The starting design was a nanobody that found no settled position on its target, zebrafish WD repeat domain-containing protein 83 (wdr83). All structures and outcomes here came from a structure prediction model rather than measurement, and real binding may differ.

Target sequence: MAFPQPRPQAPQLPQHLWRTVDCQQGAVRAVRFNADGNYLLTCGSDKSLKLWSVSRGTLLKTYSGHGYEVLDADGSYDNSQLCSCSSDKTVILWDVASGQVTRKLRGHAGKVNCVQFNEEATVMLSGSIDGTVRCWDTRSRRMEPIQILDESQDGISSLKVSEHELLTGSVDGRVRRYDLRMGQLQVDYIGSPITCVCFSRDGQCTLSSSLDSTVRLLDKSTGEMLGEYSGHVNKGYKLDCCLTDKDTHVLSCSEDGHVYYWDLVEGSLTLKLPVGKAVVQSLSFHPTEPRLLTSMEGRVQVWGAEPEDAAENES

Starting nanobody: QVQLVETGGGLVQPGGSLRLSCTASGFTFSTYWMNWVRQAPGKGLEWLSGISSSGGSTSYADSVKGRFTISRDNAKNTLYLQMNSLQPDDTAVYFCARTEWFGDSYEGYFDYWGQGTQVTVSS

Co-folded model of the target and the binder:
Amino acid sequence: MAFPQPRPQAPQLPQHLWRTVDCQQGAVRAVRFNADGNYLLTCGSDKSLKLWSVSRGTLLKTYSGHGYEVLDADGSYDNSQLCSCSSDKTVILWDVASGQVTRKLRGHAGKVNCVQFNEEATVMLSGSIDGTVRCWDTRSRRMEPIQILDESQDGISSLKVSEHELLTGSVDGRVRRYDLRMGQLQVDYIGSPITCVCFSRDGQCTLSSSLDSTVRLLDKSTGEMLGEYSGHVNKGYKLDCCLTDKDTHVLSCSEDGHVYYWDLVEGSLTLKLPVGKAVVQSLSFHPTEPRLLTSMEGRVQVWGAEPEDAAENES
Amino acid sequence: QVQLVETGGGLVQPGGSLRLSCTASGFTFSTYWMNWVRQAPGKGLEWLSGISSSGGSTSYADSVKGRFTISRDNAKNTLYLQMNSLQPDDTAVYFCARTEWFGDSYEGYFDYWGQGTQVTVSS
């Protein structure tokens, strides 16, 4: 048995295919890591939500209850609850272990594009084509939202929660940041329909993707544009973007079947990862490791920074 | 460093009861599914029971259903197995094991194990 050799410090980008999962859910509209990165969620056009083991690629549970396509989902920090949203205009809160619907929340006037727990899982936030963000108390038996945010002039495509801030992206071409404790609102005008928003890992920047096939990095406090990333194709789909686990690179899905990586600071294209020959609709980056999930049609793929054989063989 | 330490094993007569404990450290216990697995002398591993991270869902192998009860106390980072109506073929080393959540149908894959505690049932 040979002892492992020290590895070079690069590469740290997930570009090696570890696993392909055929989800059998029709099109997978969204793929999401859970909070610790050990599980993944798949949102199916067949109306199902599925939970899978990342490391084994095996199905753990199927959640049935939505009346139409599942568009987004999130897991609570303690892995006890899931939330999901759908074209059926509802948000569902699930008990992970039993698979039972805990709450089915109505009120949105159109399909619900995005959903997330806050850090403590005391609130779910949902964004809809109806232009509203709704906040739902996870512990209350009340079926009404505790708050409705209706500043947007067109549909909500994406939202993310970090501490006491809510970041939203709208079809009206604006990224909005709400301070939920102070009730303050900051608006950054992008000018094209927003498809995805997220915070940088250090919390100092916001990232947005839009239908002008451009991803933009803004300074959170000033609104100054720090970076602009293009070359991919995003013209008609709600595609995901993100930052790597160490905030070194910007990623975007693309309609041309690739995931694009740009150096955050220099803005140069680092990698054009071939996923397949169809739209790469969703991606999710591991919270702490260089590991990536992609969805293309009905398949989810798991990507790592080194070939799986080489990494395991040396251990 | 992940550690799982089983206690509560021993010698018991047929029909007797034992309660096993597994104390966890080195990871966030409340975010993982936990399991009990046993290995009888000269036999392979047998999965017995699993419990969700919150404790809201449990599952049992047919061989122990109705006799064994899994539970957890997340505030104490402790997993329990209450074993009733013990019989000689329950004699084994009992392990607690951590896994990625994937239900009751998987054999033999757990990412961390305890050292085990011996349960002996003899007449």

Residues were numbered sequentially along each chain, not by an antibody scheme. Each candidate carried mutations in the nanobody's binding loops (CDRs) and was compared with the working design, the best one up to that point.

The first candidate combined Thr31Ser in CDR1, Ser53Thr in CDR2 and Thr99Leu/Glu100Ser/Trp101Ile in CDR3. None of the original residues had reliable contacts. It was expected to bind just as poorly, and its placement stayed uncertain, so the starting design was kept.

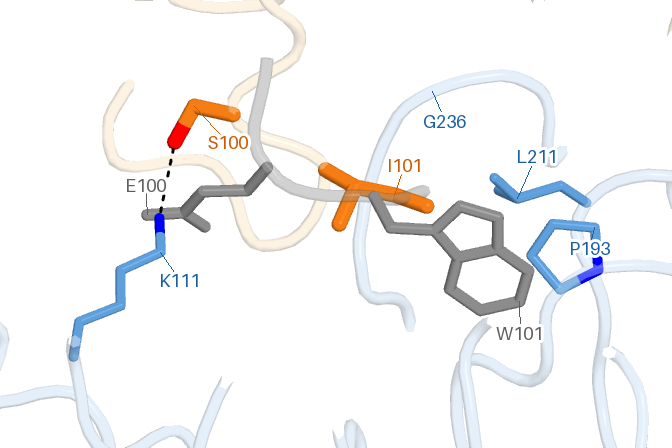
Trp101Ile/Glu100Ser near target Lys111, Pro193, Leu211 and Gly236, with the old binder overlaid on the new pose, old side chains gray, new ones orange and target residues blue. The close-ups each come from a single predicted structure, whose polar contacts are dashed; the text counts only contacts that most of the models share.

Ser54Gln/Glu100Asn/Trp101Arg/Tyr109Arg lengthened a CDR2 side chain and made CDR3 more positive, again at positions with no defined partners. Predicted binding was no better. The nanobody still lacked a clear position, and the mutations were dropped.

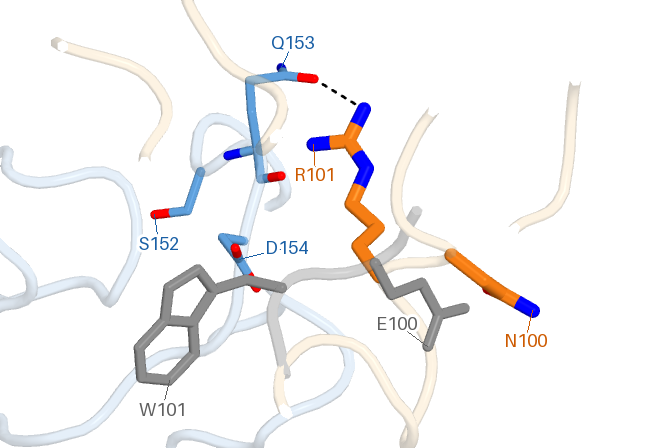
Trp101Arg/Glu100Asn, overlaid on the new pose beside target Ser152, Gln153 and Asp154.

Ser53Tyr/Thr99Ser/Trp101Ile/Phe102Tyr/Glu107Leu put an aromatic ring in CDR2 and reshaped CDR3 of the unplaced nanobody. This candidate was expected to be a stronger binder and became the working design. It took a defined pose, with Tyr53 against target loop residues Ile129 and Asp154, and Ile101 against target Gly236. Tyr102 lay on target Leu211 and made a backbone-to-backbone hydrogen bond with Gly236. The binder's Ser99 and Leu107 had no steady partners. Anchoring two loops at once probably helped, though no single mutation could be credited.

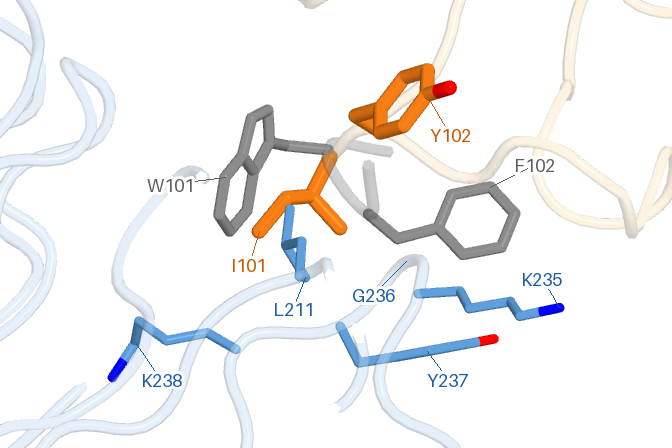
Phe102Tyr/Trp101Ile, overlaid on the new pose beside target Leu211, Gly236 and Tyr237.

Trp33Val/Tyr102Gln replaced two aromatics: Trp33 in CDR1, which rested on target Val171 and Pro193, and Tyr102, which met target Leu211 and Gly236. The result was expected to be a weaker binder and was set aside. It had no dependable pose, suggesting that this nonpolar patch needed one or both rings.

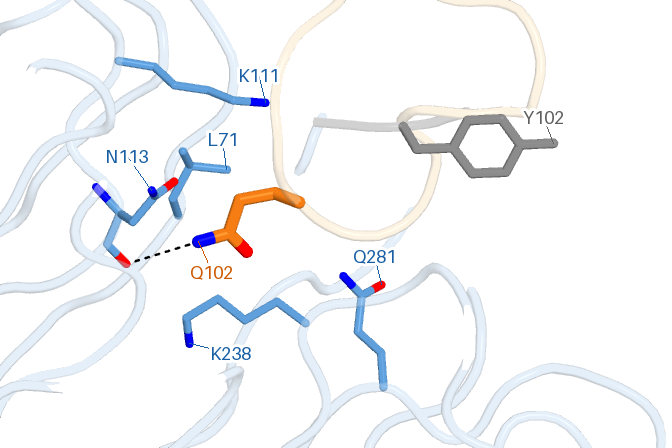
Tyr102Gln, overlaid on the new pose near target Lys111, Asn113 and Lys238.

Glu100Asp/Ile101Trp/Tyr106His changed CDR3 alone. Glu100 had formed a salt bridge with target Lys111, while Ile101 and Tyr106 touched target Gly236 and Lys235, respectively. Expected binding was about the same, and the working design stood. Asp100 kept the salt bridge, and Trp101 reached target Ser157, Tyr237 and Lys238. However, His106 made no steady contact and the binder's Tyr102 lost its backbone hydrogen bond, so gains and losses may have cancelled.

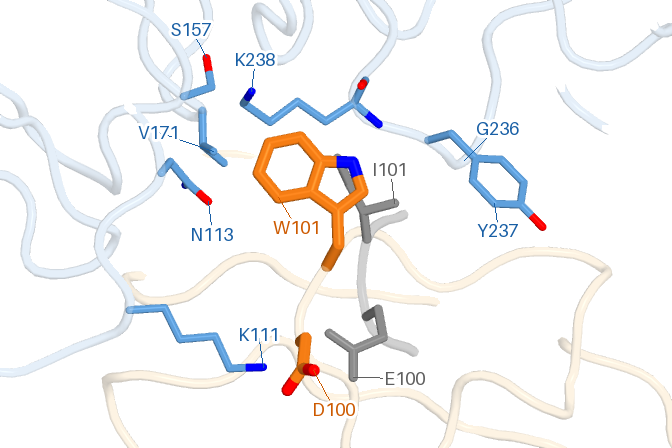
Ile101Trp/Glu100Asp with target Lys111, Ser157, Tyr237 and Lys238.

Trp33Ile/Ile101Asn/Tyr106Glu altered the residues lying on target Val171 and Pro193, on Gly236 and on Lys235. A weaker binder was predicted, and it was not kept. The nanobody could no longer be placed reliably, plausibly because smaller or more polar side chains offered less surface for packing.

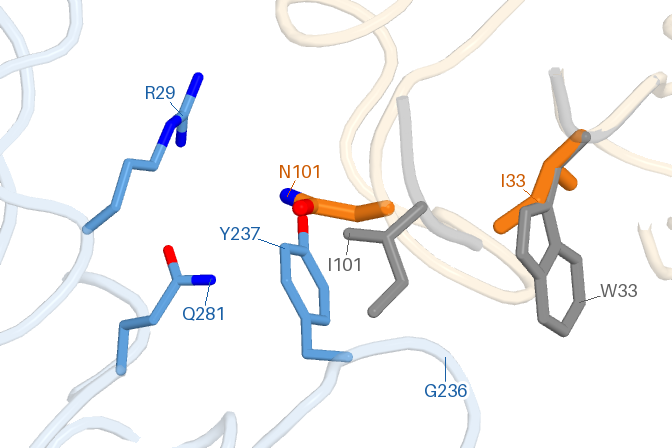
Ile101Asn/Trp33Ile, overlaid on the new pose near target Arg29, Gly236 and Tyr237.

Thr31Glu/Ile101Trp/Tyr106His revisited the CDR3 residues touching target Gly236 and Lys235, along with Thr31, which sat on target Ile129. The candidate was expected to be a stronger binder, and all three mutations were carried forward. Glu31 stayed on Ile129 and added a salt bridge to target Lys89. Trp101 spread across target Ser157, Val171, Leu211 and Gly236 through Lys238, and His106 met target Lys235, although Tyr102 lost its backbone hydrogen bond. The earlier candidate with Trp101 and His106 differed only in having Thr31 and Asp100, so glutamate at 31, at 100 or at both likely made the difference.

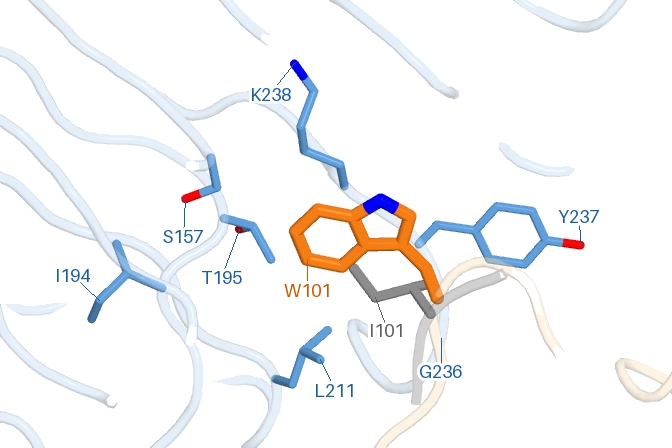
Ile101Trp among target Ser157, Leu211, Gly236, Tyr237 and Lys238.

In Glu31Thr/Ser99Asp/Trp101Ile, the glutamate paired with target Lys89 and the broadly packed tryptophan were both reverted, and an acid replaced Ser99, which had no steady target contact. This was expected to be a far weaker binder and was discarded. No clear pose remained. Since an earlier working design had held its pose with Thr31 and Ile101, the charge at 99 may have added to the damage.

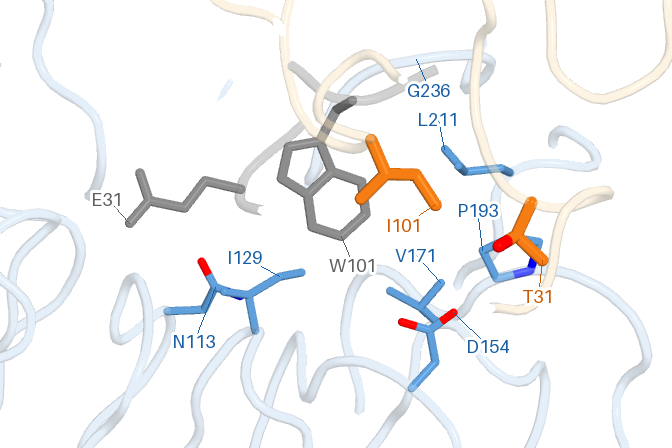
Trp101Ile/Glu31Thr with target Ile129, Val171, Leu211 and Gly236.

Glu31Thr/Tyr53Thr/Trp101Ile made the same two reversions and shrank Tyr53, which then covered target Ile129, Asp154 and Val171. Predicted binding fell sharply, leaving the working design unchanged. The pose again became uncertain, probably because all three loops gave up contacts together.

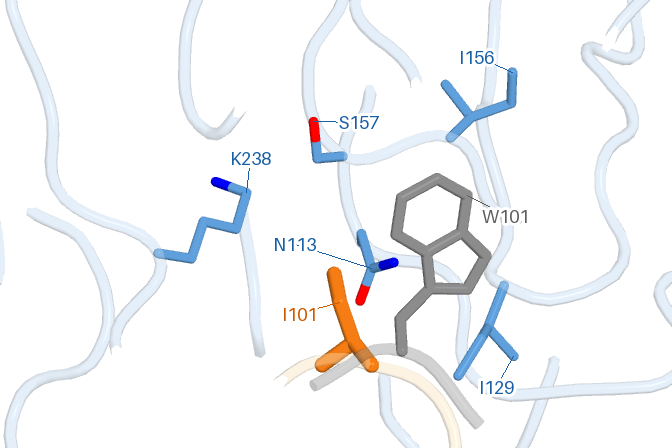
Trp101Ile, overlaid on the new pose near target Ile129, Ser157 and Lys238.

Trp101Ile/Tyr102Trp moved the tryptophan one place along CDR3. Trp101 had filled the area around target Ser157, Val171 and Leu211, whereas Tyr102 only grazed target Lys235 and Gly236. Expected to be a stronger binder, this became the working design. Trp102 contacted the target's strand residues Ser157 and Thr195 and loop residues Val171, Leu211, Gly236 and Lys238, and it restored the backbone hydrogen bond to Gly236. Ile101 sat beside it on target Gly236 and Tyr237. Having both broad packing and backbone pairing apparently outweighed losing the Glu100 salt bridge to target Lys111 and Ser54 hydrogen bonds to target Gln153 and Asp154.

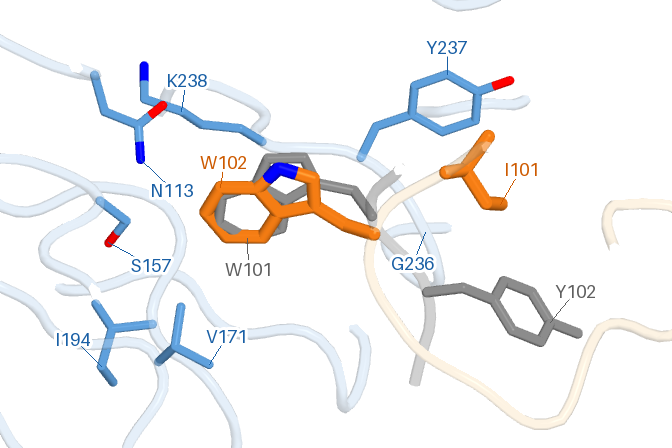
Tyr102Trp/Trp101Ile among target Ser157, Val171, Gly236, Tyr237 and Lys238.

Ile101Phe/Trp102Tyr enlarged the residue on target Gly236 and Tyr237 and trimmed the ring that reached target Ser157 and Thr195. The pair was expected to give a weaker binder and was dropped. Phe101 touched the same residues as isoleucine had, while Tyr102 kept only target Leu211 and lost the backbone bond. That loss seemed the likely cause, even though Ser54 regained its hydrogen bonds and Ser57 picked up target Val171.

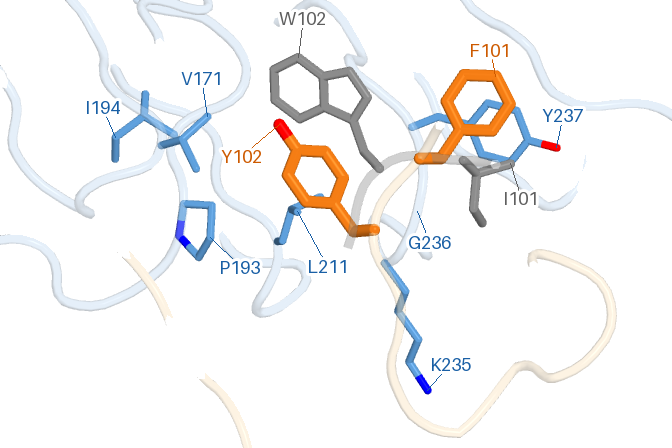
Trp102Tyr/Ile101Phe with target Val171, Leu211, Gly236 and Tyr237.

Glu31Thr/Ser54Gly changed Glu31, by then resting only on target Ile129, and Ser54, which lay against target Asp154 and hydrogen-bonded to it through the backbone. A much weaker binder was expected, so neither mutation was kept. Thr31 still touched Ile129, and Gly54 kept the hydrogen bond but not the packing. These small differences hardly explained so large a drop; lost negative charge or a more flexible CDR2 may have contributed.

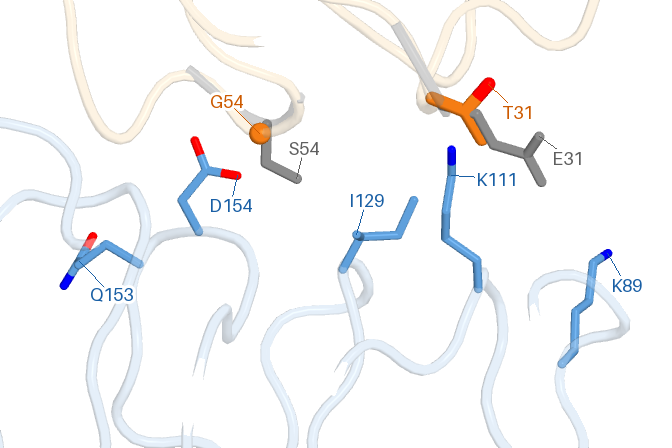
Glu31Thr/Ser54Gly near target Lys89, Ile129 and Asp154.

Glu31Thr/Gly103Ser paired the same mutation beside target Ile129 with one at a glycine that brushed target Leu211 and Lys235. It too was expected to be a far weaker binder and was set aside. Thr31 stayed on Ile129, and Ser103 only skimmed target Lys235 and Gly236. Elsewhere, Trp33 and Tyr53 lost target Val171, and Ile101 lost Gly236, hinting that the loops had shifted.

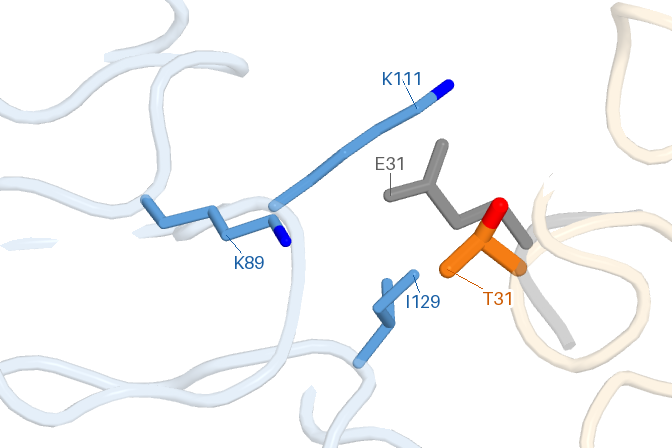
Glu31Thr beside target Lys89, Lys111 and Ile129.

Glu31Thr/Ile101Trp replaced the glutamate on target Ile129 and the isoleucine on target Gly236 and Tyr237, making two adjacent tryptophans. Binding was predicted to be much weaker, and the working design was retained. Thr31 kept Ile129, while Trp101 lay on target Arg29 and Tyr237. Tyr53 gained target Asp154, but Trp33 lost target Leu211 and Glu100 came close to the like-charged target Glu69. Crowding and repulsion were possible causes, as was the recurring loss of Glu31.

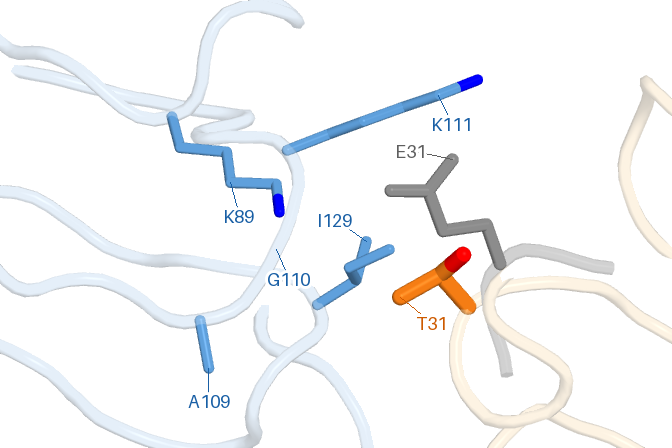
Glu31Thr with target Lys89, Ala109, Gly110, Lys111 and Ile129.

The best design overall was the one produced by Trp101Ile/Tyr102Trp, which differed from the start by Thr31Glu/Ser53Tyr/Thr99Ser/Trp101Ile/Phe102Trp/Tyr106His/Glu107Leu. It was expected to be a far stronger binder than the starting nanobody, with moderate confidence in its modelled interface.

Final nanobody: QVQLVETGGGLVQPGGSLRLSCTASGFTFSEYWMNWVRQAPGKGLEWLSGISYSGGSTSYADSVKGRFTISRDNAKNTLYLQMNSLQPDDTAVYFCARSEIWGDSHLGYFDYWGQGTQVTVSS

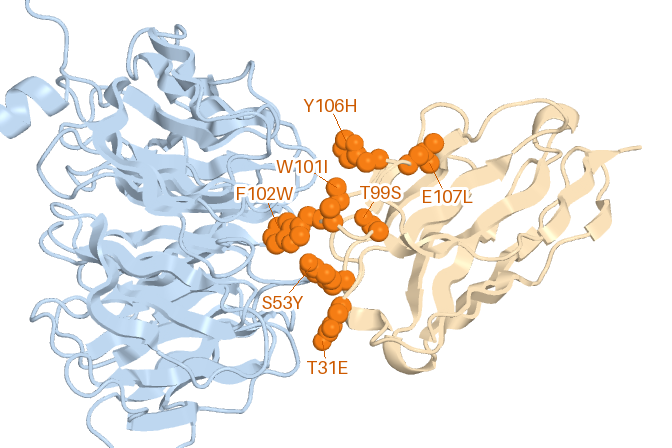
The whole final complex, with the target pale blue, the binder pale orange and side chains that differ from the start as orange spheres.

The predictions favored a binder built around tryptophan at 102, packed among target Ser157, Val171, Thr195 and Leu211 and backbone-paired with Gly236, with the smaller, nonpolar isoleucine at 101. Aromatic Trp33 and Tyr53 extended the packing to target Pro193 and Ile129. Small CDR2 residues held target Asp154 through hydrogen bonds from Ser52 and the backbones of Ser54, Gly55 and Gly56, while Ser57 rested on Pro193. Glutamate was favored at binder position 31: every candidate that removed it was expected to be far weaker, although it was never changed alone and its salt bridge was absent from the final model. The changes to avoid, all seen only in combination, were shrinking the aromatics at 33, 53 or 102, adding a second tryptophan at 101, placing an acid at 99, and replacing Ser54 with glycine or Gly103 with serine.